The target is an acetyltransferase from Staphylococcaceae.

Target sequence: MLPDSTIYVYYADNQIIGFAGLYEQYIAGIFITDNYRNKGRGRLILERLKTDYSVLNLHVYEKNEGATRFYTKHHFEIRSKEFEEATQEYEYLMEWSSN

Starting nanobody, numbered sequentially along the chain: QWQLVESGGGLVQAGGSLRLSCTASGFTISRAMMGWYRQTAGNEREWVAWIFPGGGTIYADSVKGRFTISRDNAKNTVYLQMNSLKPEDTAVYYCAAAGPGGVASDGNLYWGQGTPVTVSS

The predicted pose of the binder on its target:
Amino acid sequence: MLPDSTIYVYYADNQIIGFAGLYEQYIAGIFITDNYRNKGRGRLILERLKTDYSVLNLHVYEKNEGATRFYTKHHFEIRSKEFEEATQEYEYLMEWSSN
Amino acid sequence: QWQLVESGGGLVQAGGSLRLSCTASGFTISRAMMGWYRQTAGNEREWVAWIFPGGGTIYADSVKGRFTISRDNAKNTVYLQMNSLKPEDTAVYYCAAAGPGGVASDGNLYWGQGTPVTVSS
């Protein structure tokens, strides 16, 4: 039995331009093709998710400053900082809620 | 350092099957988006399949129904089962990884060295 997951796919000009994978309210990742990365497509994906969910959360590595800025700009907040032994990296738990 | 090592490529007749493997080191794949790309001579790499941490999968139209991506988190390994192979599937196949929760794009993926696959008629 496969775990429950939800995949959002975004199309433009009959092409897949990005997608997001979720496990319940957890964002496993968002992928946007380079051609559309700087045109705010990540914002559209997050806005769509916010219509379907009242809470969203994710982890992002501390060293990934670009991802942290992206999520902060879209009203996610850092809830905790955790150390991942397997990678020897610190990561943030980030969360957005409608309340 | 994050490394991805592919294996399982080779020469196979049309209609045959191959299973590619990609073993990761320096990180755990359980929380990563993992994928396969392929590249033919003179062309850009093209996306083949992705598997999300939760197990969801997405495939390029050209391989749907023939290829299956899967993972074994205990072995830190991602697989691509390729069935009903065609000469047009001839390419160098690359494993790719994106970190957890991040915004990923083609330009910031981690890549393996590639494993060549040749499908003869």
């Amino acid at each position: 039995m496969l775990p429950d997951s939800t995949i959002y796919v975004y199309y433009a000009d009959n092409q897949i331009i990005g997608f997001a994978g979720l496990y319940e309210q957890y964002i496993a990742g968002i992928f946007i093709t380079d051609n559309y990365r700087n045109k705010g497509r990540g914002r559209l994906i997050l806005e769509r998710l916010k219509t379907d969910y009242s809470v969203l959360n994710l982890h992002v590595y501390e060293k990934n400053e670009g991802a942290t800025r992206f999520y902060t700009k879209h009203h996610f907040e850092i809830r905790s900082k955790e150390f991942e032994e397997a990678t020897q990296e610190y990561e943030y738990l980030m969360e957005w809620s409608s309340n | 350092q994050w490394q991805l090592v592919e294996s399982g490529g080779g020469l196979v007749q049309a209609g045959g099957s191959l299973r590619l493997s990609c073993t990761a080191s320096g990180f755990t794949i359980s929380r990563a988006m993992m994928g396969w790309y392929r590249q033919t001579a003179g062309n850009e790499r093209e996306w083949v399949a992705w598997i999300f941490p939760g197990g969801g999968t997405i495939y390029a139209d050209s391989v749907k129904g023939r290829f299956t991506i899967s993972r074994d988190n205990a072995k830190n390994t991602v697989y691509l089962q390729m069935n009903s192979l065609k000469p047009e599937d001839t390419a160098v196949y690359y494993c790719a990884a994106a970190g957890p929760g991040g915004v990923a794009s083609d330009g910031n993926l981690y890549w393996g060295q590639g494993t060549p696959v040749t499908v003869s008629s």

All structures and effects on binding described here are computed, and none has been tested by experiment.

The first candidate changes Asp106 to Glu in the binder's CDR3 and is predicted to bind more tightly. Aspartate only grazes the target's Phe31 and Asp34, whereas glutamate packs against Phe31 and Thr33 and hydrogen bonds to the Asp34 backbone. The extra reach seems to outweigh having a negative charge near Asp34, although contacts also shift in CDR1 and CDR2. This becomes the running best.

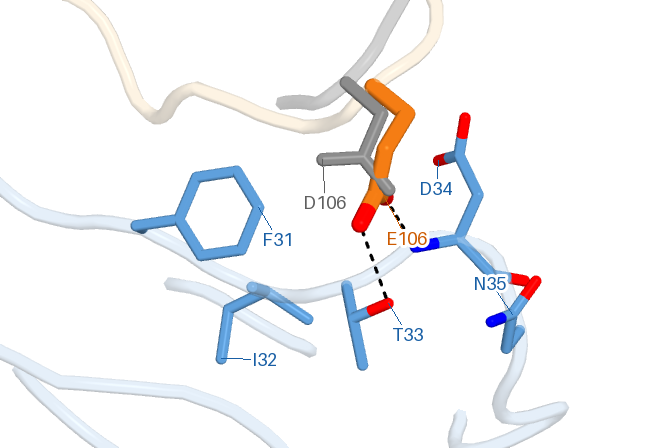
Asp106 to Glu, with the old side chain gray, the new one orange, and target residues including Phe31, Thr33 and Asp34 blue. Only one of the repeated predictions is pictured each time, with dashes for its possible hydrogen bonds; the description keeps to bonds found in a majority of the models.

Changing Gly54 to Phe in CDR2 makes the modelled interaction much stronger. Glycine offers only a backbone hydrogen bond to the target's Tyr23. The phenyl ring lies against target residues Ser5, Ile7, Gly21, Leu22, Tyr23 and Ala28, and covering this patch probably more than repays the backbone bonds to Tyr23 lost at binder positions 54 and 55. Phe54 joins Glu106 in the running best.

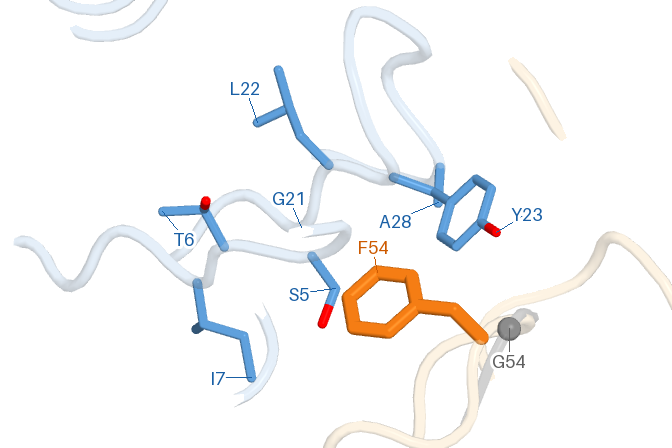
Gly54 to Phe, with the target's Ser5, Ile7, Gly21, Leu22, Tyr23 and Ala28.

The next candidate pairs Arg31 to Lys in CDR1 with Ser105 to Tyr in CDR3, and the combination is predicted to be tolerated, with little change. Lysine preserves the salt bridges to the target's Glu84 and Glu91 but gives up arginine's contacts with His59. Tyrosine trades a hydrogen bond to the target's Asp34 for packing against Asp34 and Arg37, and the binder's Gly107 also loses its bond to Asp34. Gains and losses may cancel, and the running best stands.

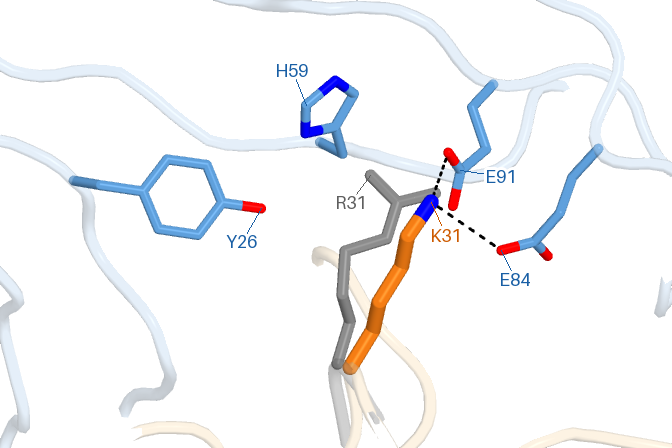
Arg31 to Lys, with the target's His59, Glu84 and Glu91.

With Phe54 to Tyr, the design is expected to be a weaker binder. The ring now contacts the target's Tyr23 and Tyr26, leaving most of the patch that phenylalanine covers. The added hydroxyl may be hard to accommodate there, so Phe54 stays.

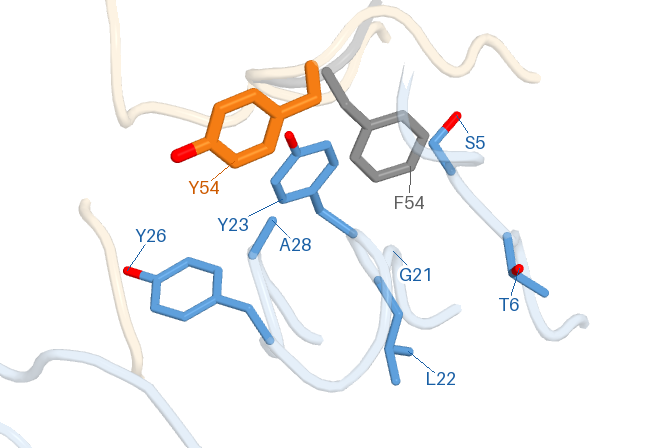
Phe54 to Tyr, with the target's Gly21, Leu22, Tyr23 and Tyr26.

Gly107 to Thr in CDR3 leaves predicted binding about the same. The backbone still hydrogen bonds to the target's Asp34, and the new side chain adds a bond to that residue. Such a bond can be worth little when it merely replaces one to water. The substitution is not carried forward.

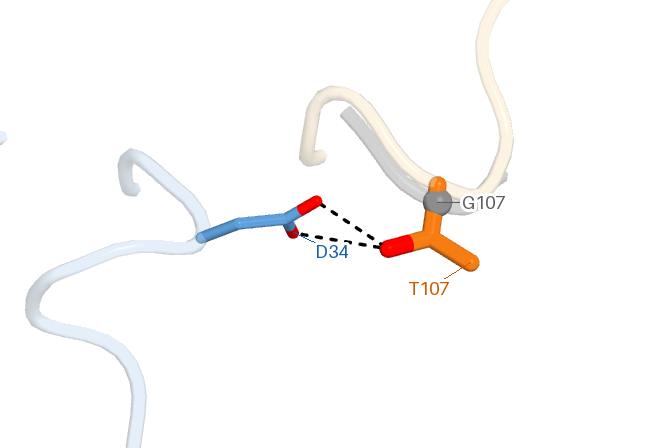
Gly107 to Thr, with the target's Asp34.

Gly101 to Glu, also in CDR3, is computed to be strongly unfavorable. Glycine pairs backbone to backbone with the target's His59. Glutamate loses that bond, though it hydrogen bonds to the target's Asn64, touches Ala67 and bonds to Tyr71 through its backbone. These contacts alone do not explain so large a drop, which may reflect a buried charge or a loop shape that needs glycine. Gly101 is retained.

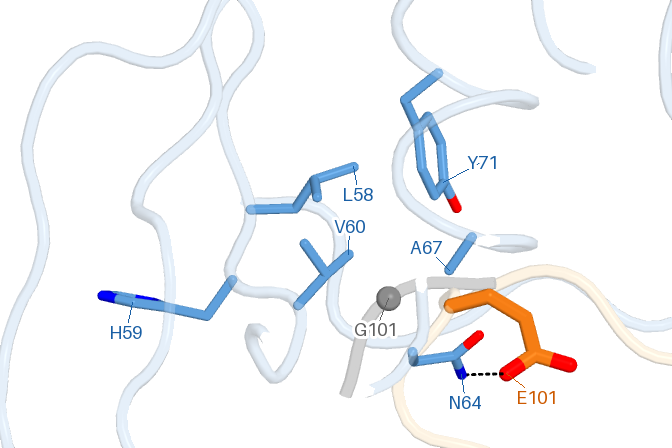
Gly101 to Glu, with the target's His59, Asn64, Ala67 and Tyr71.

A candidate carrying Ile58 to Asn in CDR2 is predicted to bind far more weakly. Isoleucine rests against the target's Phe19, while asparagine only skims Ile7, Val9 and Phe19. The binder's Phe54 also loses contact with the target's Ile7, Gly21 and Leu22. A polar amide appears poorly matched to this hydrophobic surface, and the running best keeps Ile58.

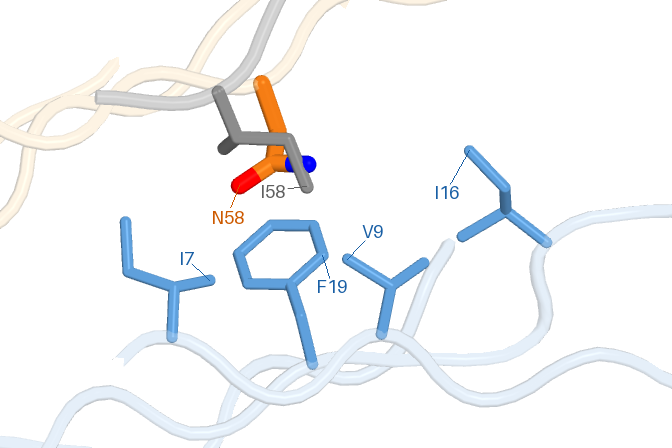
Ile58 to Asn, with the target's Ile7, Val9, Ile16 and Phe19.

When Ser105 to Ala and Gly107 to Leu are made together in CDR3, the modelled interaction gets much weaker. Both positions lose their hydrogen bonds to the target's Asp34. Alanine hardly reaches the target's Arg37 and Phe70, and the leucine backbone bonds to Arg37. The whole binder shifts, and its Arg31 loses the salt bridge to the target's Glu84. Neither substitution can be blamed alone, and both are dropped.

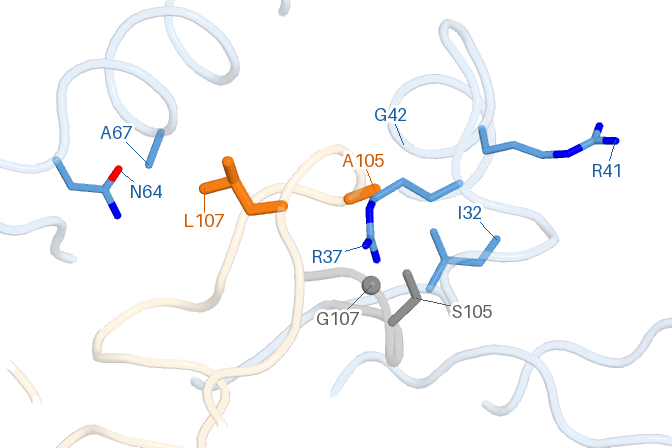
Ser105 to Ala and Gly107 to Leu, with the old binder laid onto the new pose and target residues including Ile32, Arg37 and Arg41.

Met33 to Lys in CDR1 is predicted to be damaging. Methionine contacts the target's Gly29, and lysine contacts both Ala28 and Gly29, so lost packing is no explanation. More plausibly, it is costly to place a charge on this nonpolar stretch without a partner. Met33 stays.

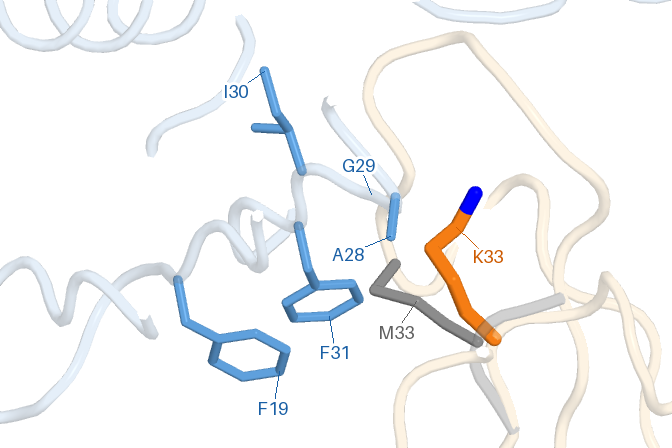
Met33 to Lys, with the target's Phe19, Ala28, Gly29 and Phe31.

The candidate with Phe54 to Ser is expected to be a much weaker binder and is set aside. Serine hydrogen bonds to the target's Ser5 but gives up all of the ring's packing. Taken with glycine and tyrosine, this suggests that the site rewards a large, wholly nonpolar side chain.

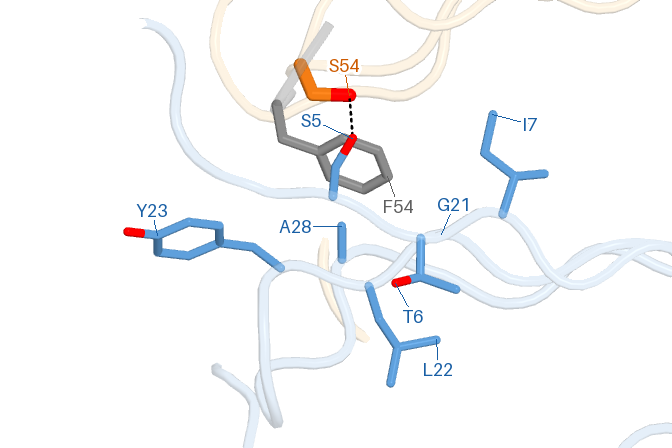
Phe54 to Ser, with the target's Ser5, Ile7, Leu22 and Tyr23.

Combining Ser105 to Thr with Glu106 to Pro is computed to be unfavorable. Threonine loses serine's hydrogen bond to the target's Asp34 and only brushes Phe31 and Ile32. Proline packs against the target's Phe31 and Asp34 but lacks glutamate's bond to the Asp34 backbone, and the binder's Gly107 lets go of Asp34 as well. Losing these bonds together may be the cost, though the two substitutions are not separated. The running best is unchanged.

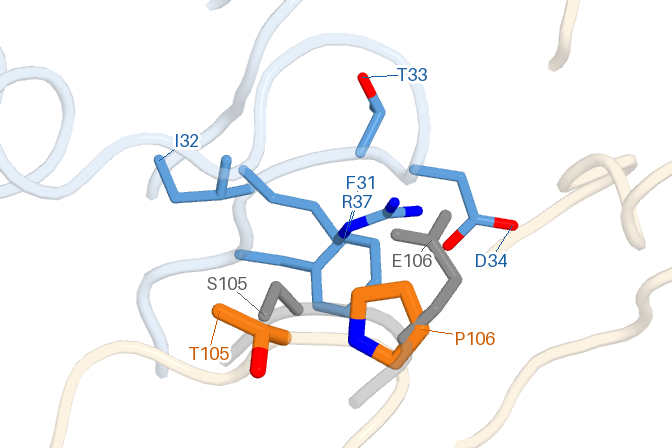
Ser105 to Thr and Glu106 to Pro, with the target's Phe31, Ile32, Thr33 and Asp34.

Combining Gly99 to Asp with Gly102 to Ser in CDR3 is predicted to be advantageous. Gly99 has no consistent target contact, and Gly102 only grazes the target's Ile30, Ala67 and Tyr71. Both new side chains hydrogen bond to the target's Asn64, whose amide can donate and accept such bonds. The binder also gains a bond from its Gly101 backbone to the target's Tyr71, and packing from its Met33 onto the target's Phe19. The credit belongs to the pair, and both enter the running best.

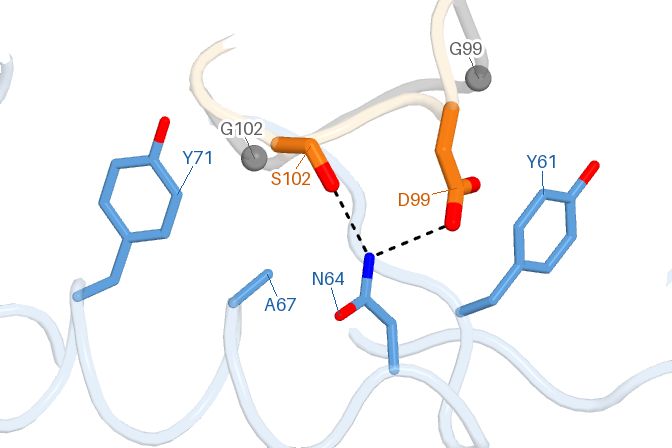
Gly99 to Asp and Gly102 to Ser, with the target's Tyr61, Asn64, Ala67 and Tyr71.

With Gly26 to Phe in CDR1 and Ile58 to Phe in CDR2, the design is predicted to bind more weakly. Position 26 loses its faint contact with the target's Thr87. Phe58 stays on the target's Phe19 but exchanges Ile7 for Val9. The binder's Trp47 leaves the target's Ile16, and its Arg31 loses the hydrogen bond to the target's His59. Either ring might be disturbing its neighbors, and neither is kept.

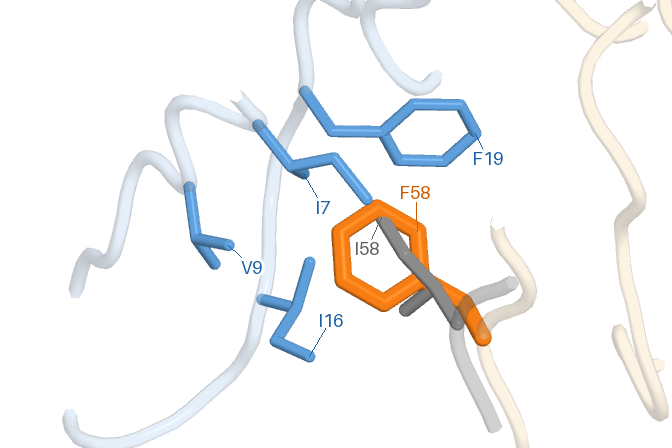
Ile58 to Phe, with the target's Ile7, Val9, Ile16 and Phe19.

Thr28 to Gln in CDR1, together with Gly101 to Tyr in CDR3, is predicted to be severely damaging. Glutamine loses threonine's packing against the target's Ala86. Tyrosine lies on the target's His59, Val60 and Tyr61, but the backbone bond to Tyr71 disappears, and the binder's Arg31 parts from the target's His59 and Glu91. The ring may crowd out that arginine. This agrees with a preference for Gly101, although Gln28 could contribute, and the running best stands.

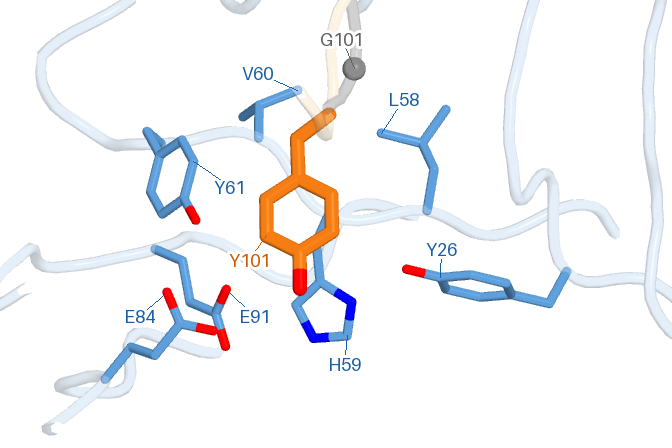
Gly101 to Tyr, with the target's His59, Val60, Tyr61 and Glu91.

Changing Val103 to Trp in CDR3 makes the modelled interaction weaker. Tryptophan keeps valine's contacts with the target's Ile30 and Phe70 and adds Gly42, but the binder's Asp99 loses its bond to the target's Asn64. The extra bulk may displace the loop, and Val103 remains.

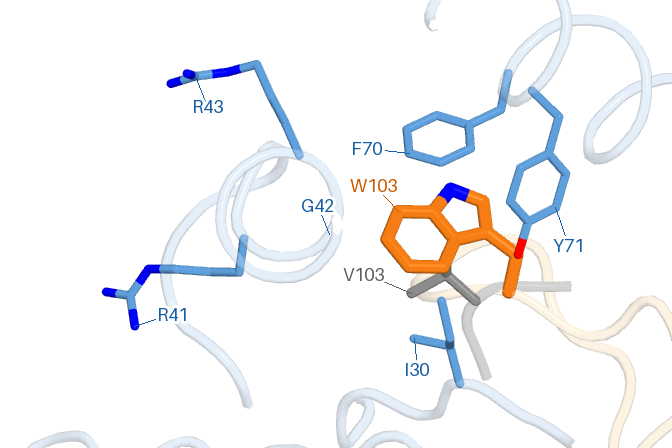
Val103 to Trp, with the target's Ile30, Gly42 and Phe70.

Trp50 to Met in CDR2 is computed to be unfavorable. Tryptophan spans the target's Phe19 and Phe31, whereas methionine reaches only Phe19. The broad indole seems better suited to bridging the two rings, so Trp50 stays.

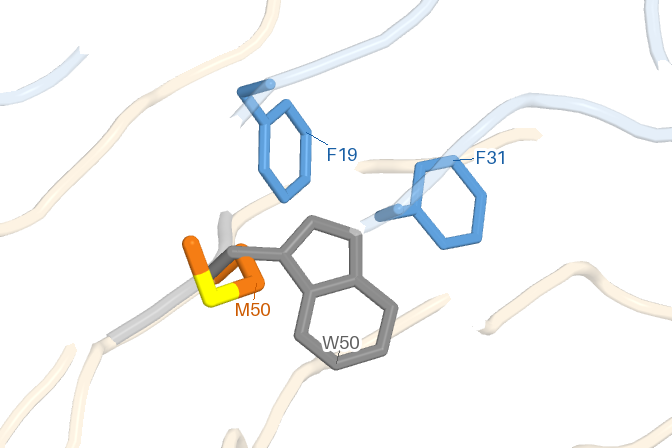
Trp50 to Met, with the target's Phe19 and Phe31.

The best design overall is the twelfth candidate, which carries Gly54 to Phe, Gly99 to Asp, Gly102 to Ser and Asp106 to Glu. It is expected to be a much stronger binder than the starting nanobody.

Its sequence: QWQLVESGGGLVQAGGSLRLSCTASGFTISRAMMGWYRQTAGNEREWVAWIFPFGGTIYADSVKGRFTISRDNAKNTVYLQMNSLKPEDTAVYYCAAADPGSVASEGNLYWGQGTPVTVSS

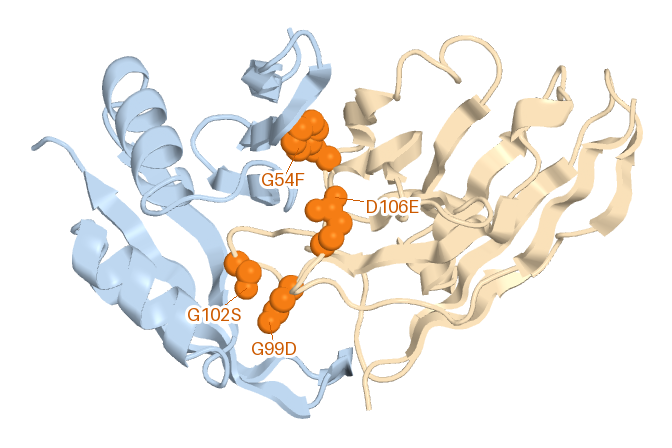
The whole final complex, with the target pale blue, the binder pale orange, and side chains that differ from the start as orange spheres.

Against this target, the predictions favor a binder that lays nonpolar side chains across the strands bearing Ile7, Phe19 and Phe31. In the binder, that means phenylalanine at 54, tryptophan at 50, isoleucine at 58 and methionine at 33, alongside the unvaried Phe52. In CDR3, they favor glycine at 101, a compact valine at 103, the Asp99 and Ser102 pair facing the target's Asn64, and glutamate at 106 reaching the target's Phe31, Thr33 and Asp34 backbone. A positive residue at binder position 31 complements the target's Glu84 and Glu91.

The predictions argue against polar or charged side chains at binder positions 33, 54 and 58, extra bulk at 101 or 103, a smaller side chain at 50, and stripping all the hydrogen bonds from the target's Asp34. They favor added contacts mainly where the surrounding packing and loop geometry survive.